User: What surface does this 86-residue minibinder cover on its target, a flavodoxin-like domain-containing protein from Bacillus sp. FJAT-27916?

Target: MKALIVYFTRSGNTETVAHTIAKETGADTFHLRPAFSYSYDYEECVEEATREYDRHARPLLASVPENMDQYNVVFIGYPIWMGTMPMAMFTFLEETDFSGKRIIPFCTHGGSGLGHSEQDIVKLCPEATVLKGIAIDGQHAGSSAYKIEEWLHRLGVETISHRRV

Starting binder: DESDIEELEEIIERMKEAEKKGNVRYFFDDEFDGYFWLLYILRKLKKKYKDEEIRRLIDEIIKFLKKRANPEEIINLLIRLIRKLR

Co-folded model of the target and the binder:
């Protein structure tokens, strides 16, 4: 298995989960960023993100992962914004060919769970196999290793600890 | 309706838990999870309900969120909103 973790994060909780997955799986990581950063100001950022959601925007990306053909498993990680993924993730999913790949969602949230993000990924990537995602409460992002390991086992994803036993 | 009320009650419980632990800033600042969650629900309700009193209360809650008002103030407004939805 060759795996990539593509994640968007603003305050770091989603990145913490992404790094935990990477530690367990040996996956490469890629921090997805829009070409124009959201405001440092909290209220301005929320307004910018909400406007993107309302307009179904596809913000330009600063960069995309190279050599996508080498990966047959792609983790997609994001906070839940307005009940789904941030719009920059929509840009990535629409502009990348996931044919024949498995997509594994994960999110951080304040209590909403995955919202409708999994349905959105299925809609955006009809030629991929979308596996069951995990929702990690953002306040427990740094203490979720056991949950993540259990989830990966249920999905049948090979982990480093499994290979060492 | 009932699912909307249940979701608002869950938010209130999460805010109360965070306040007890001294973590209320975490609920509102951490990747906007709590803020986005509450804002999303409030906007959904405002589209659904046309009652002027309900809509005005929703606008007041959103205003308090934007100025990062004390969680107790926001919780009290949310309780008032739930009462009006019933």
């Amino acid at each position: 298995m060759k795996a990539l973790i593509v994640y968007f994060t603003r305050s770091g909780n989603t990145e913490t989960v992404a790094h935990t997955i990477a530690k367990e799986t040996g996956a490469d990581t890629f921090h997805l960023r829009p070409a124009f950063s959201y405001s440092y100001d909290y209220e301005e950022c929320v307004e910018e993100a909400t406007r993107e959601y309302d307009r179904h925007a596809r913000p330009l990306l600063a960069s995309v992962p190279e050599n996508m053909d080498q990966y047959n498993v792609v983790f997609i990680g994001y906070p839940i914004w307005m009940g789904t993924m941030p719009m920059a993730m929509f840009t990535f999913l629409e502009e990348t060919d996931f044919s024949g790949k498995r997509i594994i969602p994960f999110c951080t949230h304040g209590g909403s769970g995955l919202g409708h993000s999994e349905q959105d990924i299925v809609k955006l990537c009809p030629e991929a196999t979308v596996l069951k995602g995990i929702a990690i409460d953002g306040q427990h992002a740094g203490s979720s290793a056991y949950k993540i390991e259990e989830w990966l086992h249920r999905l049948g994803v090979e982990t480093i600890s499994h290979r060492r036993v | 309706d009932e699912s909307d009320i249940e979701e608002l009650e869950e938010i209130i419980e999460r805010m109360k838990e965070a306040e007890k632990k001294g973590n209320v800033r975490y609920f509102f600042d951490d990747e906007f999870d709590g803020y986005f969650w509450l804002l999303y629900i409030l906007r959904k309700l405002k589209k659904k309900y046309k009652d002027e009193e309900i809509r005005r209360l929703i606008d007041e809650i959103i205003k308090f969120l934007k100025k990062r008002a004390n969680p107790e103030e926001i919780i009290n407004l949310l309780i008032r909103l739930i009462r009006k939805l019933r």

Model: It covers the target's Thr9 to Thr14 stretch, a helix face from Tyr42 to Asp54, and loops around Trp81, Gly110 and Gln139. All structures and outcomes here are computed, so experiments might show something different.

User: Should the binder swap E31L be avoided?

Model: Yes, predicted binding drops sharply. The binder's loop residue Glu31 hydrogen-bonds to target Thr9, Thr14 and the Gly12 backbone. Leucine's side chain cannot make these bonds, which may be why this candidate has no reliable placement.

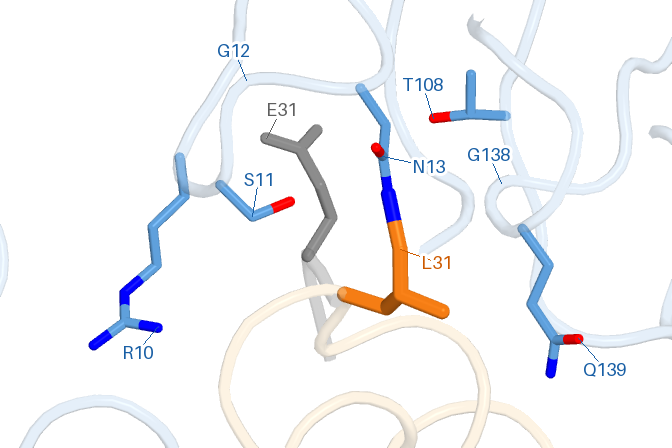
E31L near target Arg10, Ser11, Gly12 and Asn13, with the old side chain gray, the new one orange and target residues blue. Only one of the repeated predictions is pictured each time, with dashes for its possible hydrogen bonds; the discussion ignores those that don't recur across predictions.

User: What is the expected affinity change for L39E?

Model: A large decrease. Leu39, in the binder's second helix, only grazes target Val46, Thr50 and Met82. With glutamate the docking becomes uncertain, plausibly because burying a charge beside this mostly nonpolar patch is costly.

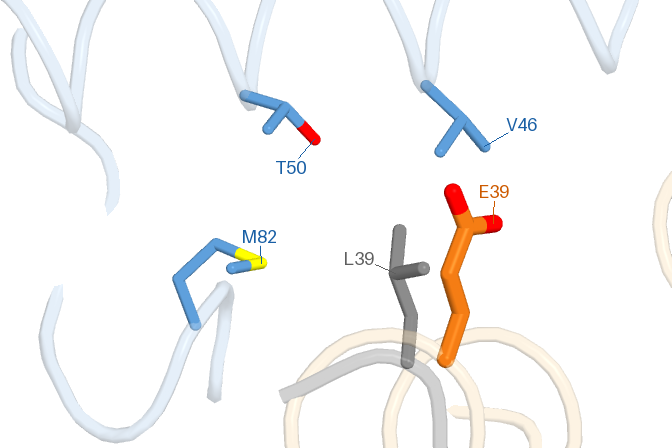
L39E laid onto the earlier pose, beside target Val46, Thr50 and Met82.

User: What does F36Q do to binding?

Model: It greatly weakens predicted binding. Phe36, on the same binder helix, rests against target Val46, Ala49, Trp81 and Met82. Polar glutamine probably covers that hydrophobic surface poorly, and no dependable complex emerges.

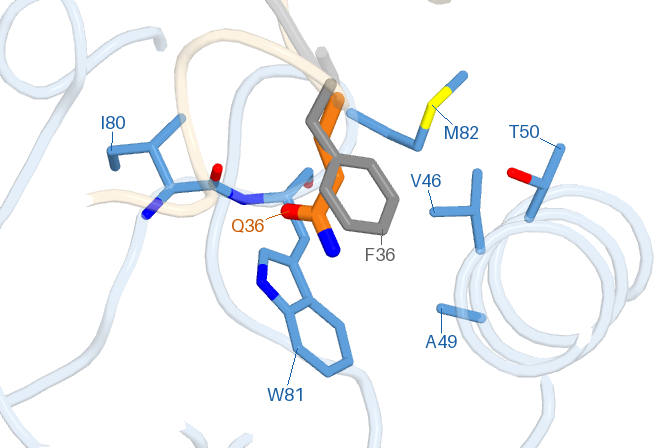
F36Q laid onto the earlier pose, among target Val46, Ala49, Trp81 and Met82.

User: Should R43L be avoided?

Model: Yes, modelled binding drops. Binder Arg43, also in the second helix, forms a salt bridge with target Asp54 and leans on Met82. Leucine cannot pair charges, a likely reason its placement is unresolved.

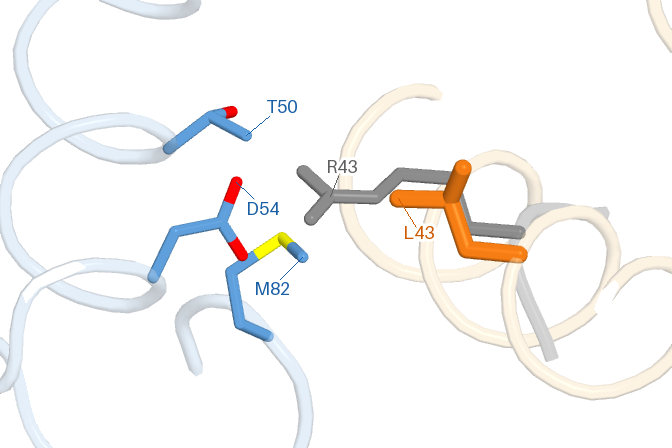
R43L beside target Thr50, Asp54 and Met82.

User: What affinity change is expected for K66N?

Model: A decrease. Lys66 reaches from the binder's third helix to form a salt bridge with target Glu47. Shorter, neutral asparagine presumably forfeits that attraction, though the new arrangement is too uncertain to read.

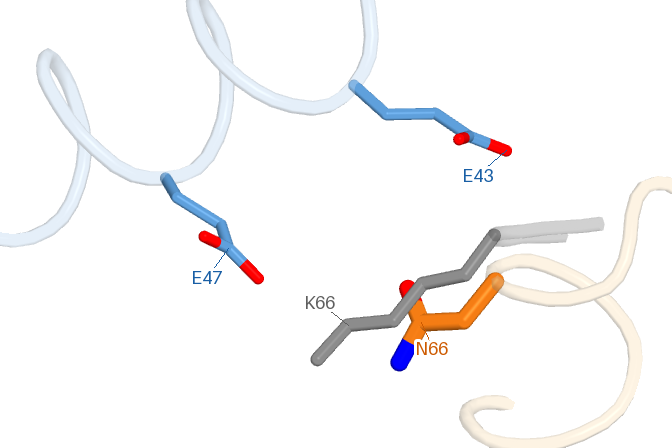
K66N near target Glu43 and Glu47.

User: What do E31W and R68A do together?

Model: They weaken predicted binding. The binder gives up both Glu31's carboxylate and the Arg68 loop side chain that lies against target Tyr42. No trustworthy pose results, and neither swap can be blamed alone.

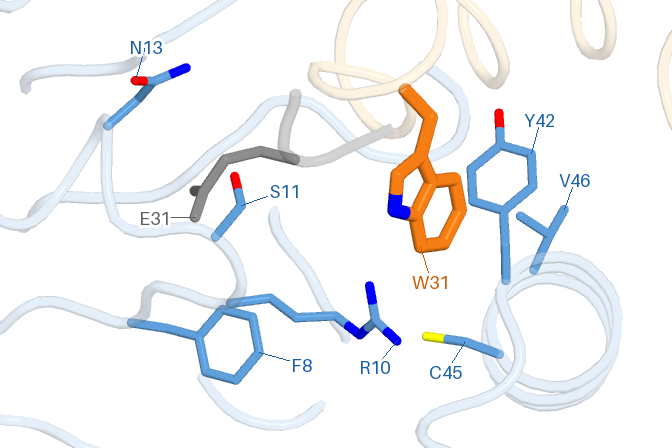
E31W laid onto the earlier pose, near target Arg10, Ser11, Asn13 and Tyr42.

User: Should D33N be avoided?

Model: No, it boosts predicted binding. Asp33, in the binder's second helix, touches target His109. Asparagine keeps that contact and adds a hydrogen bond to the target's Thr108 backbone, probably because its amide can donate one where aspartate cannot. This candidate becomes the working design.

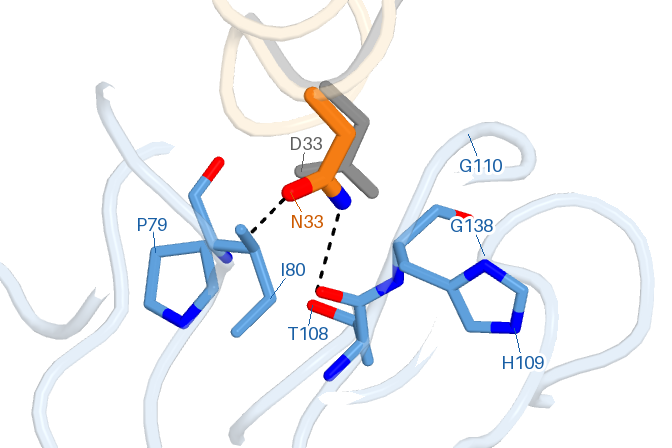
D33N beside target Pro79, Ile80, Thr108 and His109.

User: What is the expected affinity change for D29N?

Model: A decrease. Binder loop residue Asp29 skims target Ser11 and Tyr42, whereas asparagine skims Asn13 and Gly138. Binder Asp30, Tyr35 and Lys66 lose their respective contacts with target Asn13, Tyr42 and Glu47, suggesting that Asp29 helps position its surroundings.

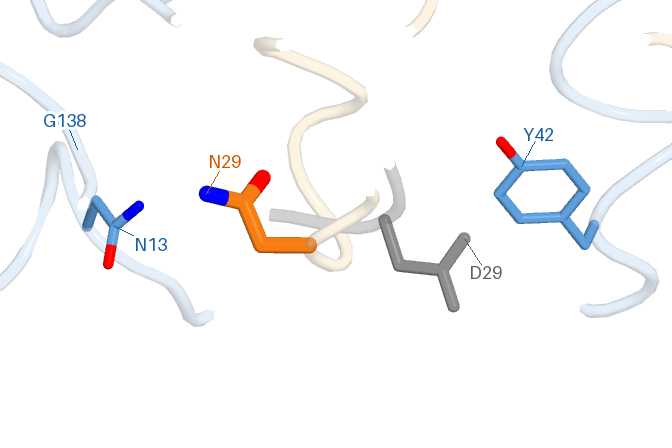
D29N near target Asn13, Tyr42 and Gly138.

User: What does L65V do to binding?

Model: It weakens computed binding. Leu65, in the binder's third helix, brushes target Tyr42, while valine makes no lasting contact. Binder Glu31 loses a hydrogen bond to the target's Asn13 backbone, but other contacts appear, so the cause is unclear.

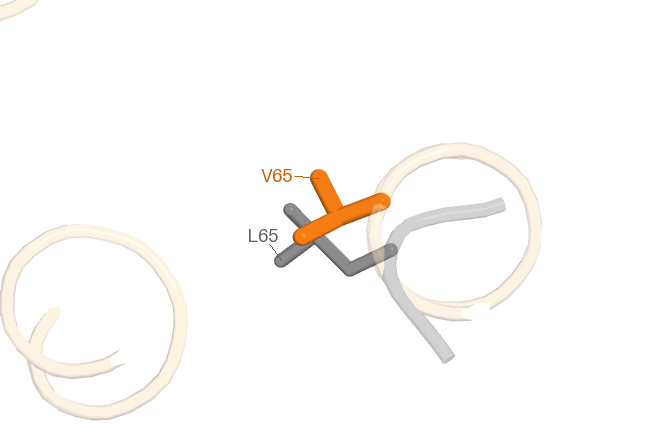
L65V, with no target residue close enough to draw.

User: Should E31F with R43F be avoided?

Model: Yes, predicted binding falls steeply. Phenylalanines can reproduce neither binder Glu31's hydrogen bonds to target Thr9 and Thr14 nor binder Arg43's salt bridge to target Asp54. Both losses may contribute, and the candidate finds no convincing fit.

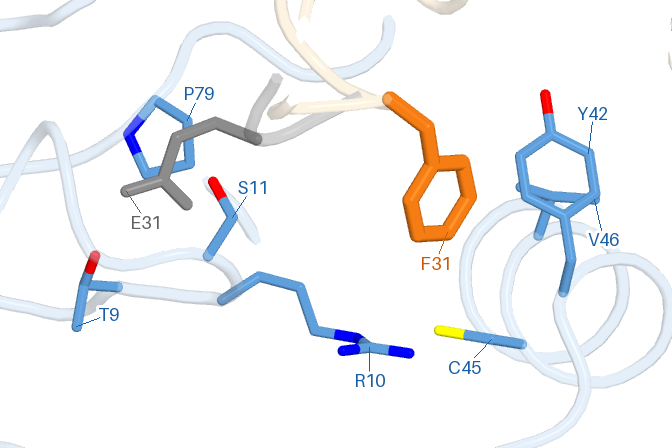
E31F laid onto the earlier pose, near target Thr9, Arg10, Ser11 and Pro79.

User: What affinity change is expected for F27H with K66R?

Model: A large decrease. Binder loop residue Phe27 lightly touches target Gly110 and Gln139, and histidine holds neither. Binder Arg66 preserves the salt bridge to target Glu47, while binder Glu31 loses its backbone hydrogen bond to target Ser11. These modest changes do not readily explain such a drop.

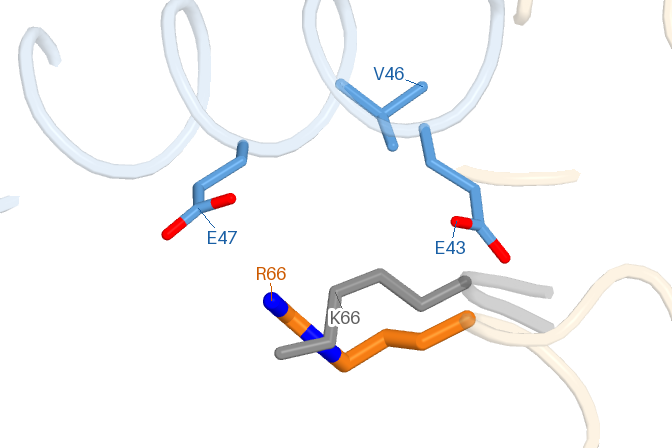
K66R beside target Glu43, Val46 and Glu47.

User: What does F36E do to binding?

Model: It severely weakens predicted binding. A charge replaces the binder's ring against target Val46, Ala49, Trp81 and Met82, leaving the docking in doubt. As with glutamine, lost hydrophobic contact is the likely cause.

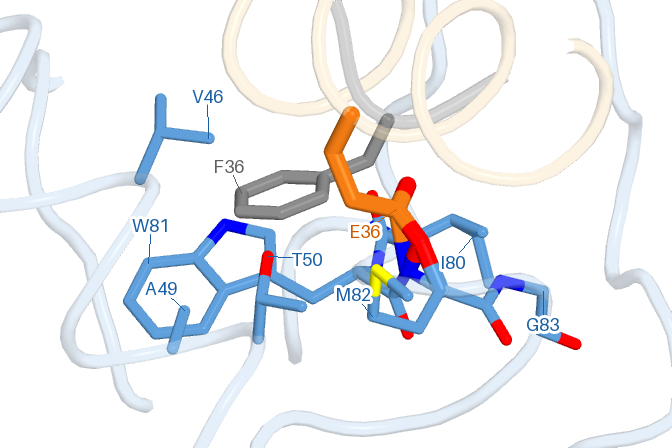
F36E among target Val46, Ala49, Trp81 and Met82.

User: Should R25N with F32L be avoided?

Model: No, the pair boosts modelled binding and joins the working design. Both are binder loop positions, and 25 has no persistent target contact before or after. Leu32 keeps the phenylalanine's contacts with target Arg10, Tyr42 and Val46 but here lacks those with Cys45 and Trp81. The contacts do not explain the gain, and neither swap is tested alone.

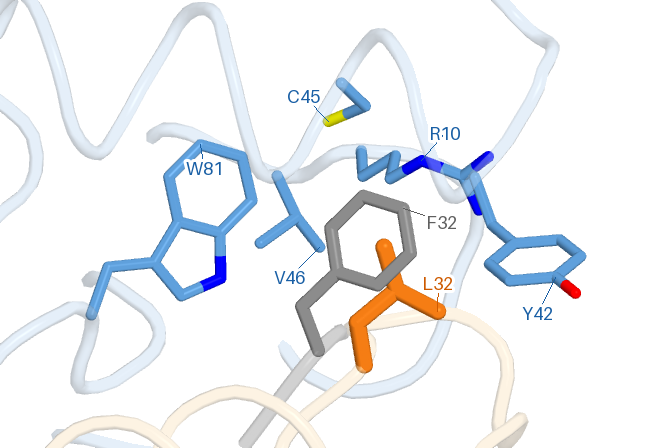
F32L among target Arg10, Tyr42, Cys45, Val46 and Trp81.

User: What is the expected affinity change for E31Y?

Model: A large decrease. Binder Glu31 hydrogen-bonds to target Thr9, Thr14 and nearby backbone. Tyrosine's bulky ring and single hydroxyl seem a poor substitute for a carboxylate, and the binder cannot be placed reliably.

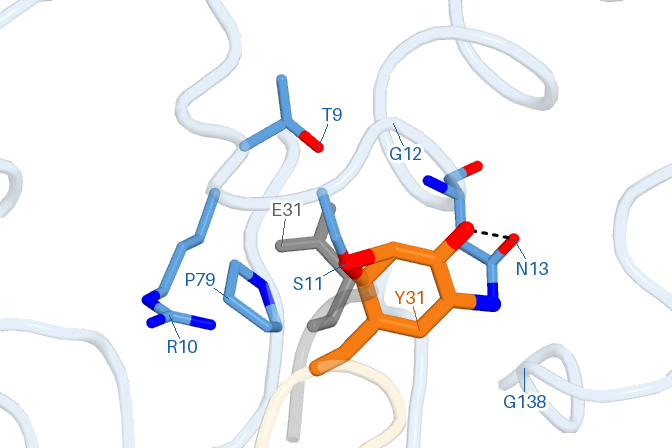
E31Y near target Thr9, Arg10, Ser11 and Pro79.

User: What do L32M and F36Y do to binding?

Model: Together they weaken predicted binding. Binder Met32 regains target Cys45 and Trp81, while binder Tyr36 stays against target Ala49, Trp81 and Met82 and adds hydrogen bonds to Thr50 and the Val46 backbone. Burying a hydroxyl may cost more than it returns, but the two effects cannot be separated.

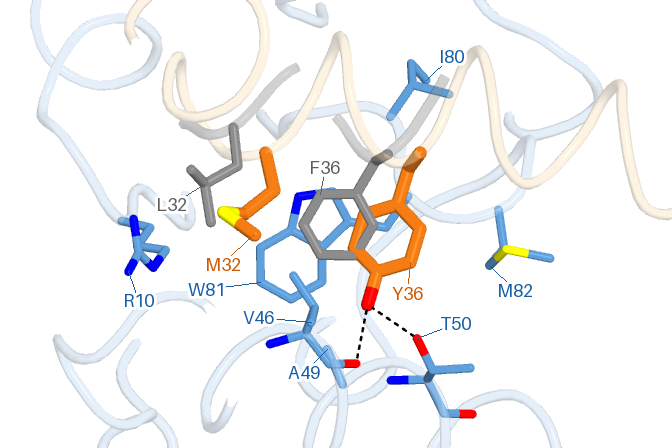
F36Y and L32M near target Arg10, Val46, Thr50, Trp81 and Met82.

User: Should E31R be avoided?

Model: Yes, computed binding drops heavily. Binder Glu31's network gives way to a backbone hydrogen bond with target Asn13. The binder shifts, and its Leu32 leaves target Arg10 and Tyr42. A long, positive side chain probably mismatches a site suited to an anion.

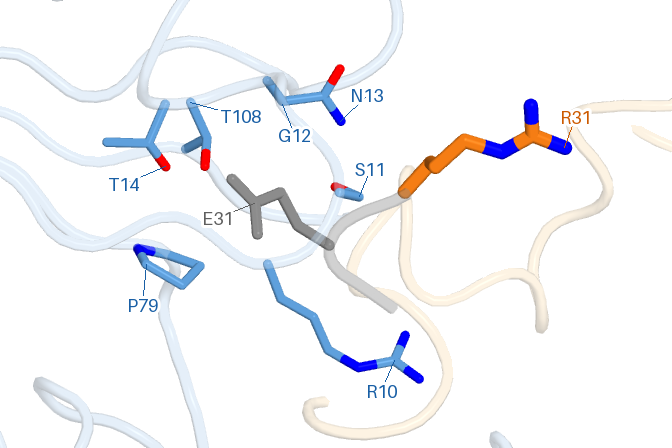
E31R near target Arg10, Ser11, Asn13 and Thr14.

User: What affinity change is expected for Y26E?

Model: An increase, so the swap enters the working design. Binder loop residue Tyr26 now only grazes target Gln139, whereas glutamate settles against it. Binder Glu31 gains a hydrogen bond to the target's Gly12 backbone, and binder Asn33 meets target Pro79. The loop may sit better, although binder Asp30 comes close to the similarly charged target Asp137.

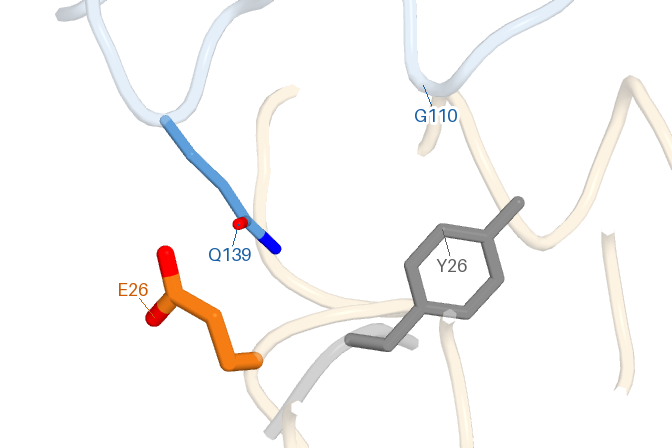
Y26E near target Gly110 and Gln139.

User: Which design is best overall?

Model: The one carrying D33N, R25N, F32L and Y26E. It is predicted to bind far better than the start, with a confidently modelled interface.

Final binder: DESDIEELEEIIERMKEAEKKGNVNEFFDDELNGYFWLLYILRKLKKKYKDEEIRRLIDEIIKFLKKRANPEEIINLLIRLIRKLR

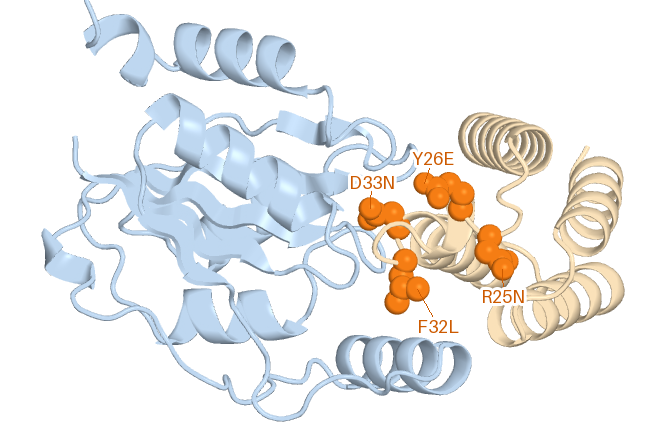
The final complex, with the target pale blue, the binder pale orange and side chains that differ from the start as orange spheres.

User: What does this target want from a binder?

Model: The predictions favor glutamate at binder position 31, hydrogen-bonding into the target's Thr9 to Thr14 stretch, and asparagine at binder 33, reaching the target's Thr108 backbone. They favor a hydrophobic center, with binder Phe36 and Leu39 facing the patch around target Trp81 and Met82. Alongside it, positive binder Arg43 and Lys66 pair with target Asp54 and Glu47. In the binder's loop, Glu26 is preferred, as is Leu32 together with Asn25.

They disfavor hydrophobic, aromatic or positive replacements at binder 31, glutamine or glutamate at 36, an acid at 39, and removing either of those salt bridges. They also favor keeping binder Asp29 and Leu65, despite how lightly these touch the target, and they do not always reward extra contacts.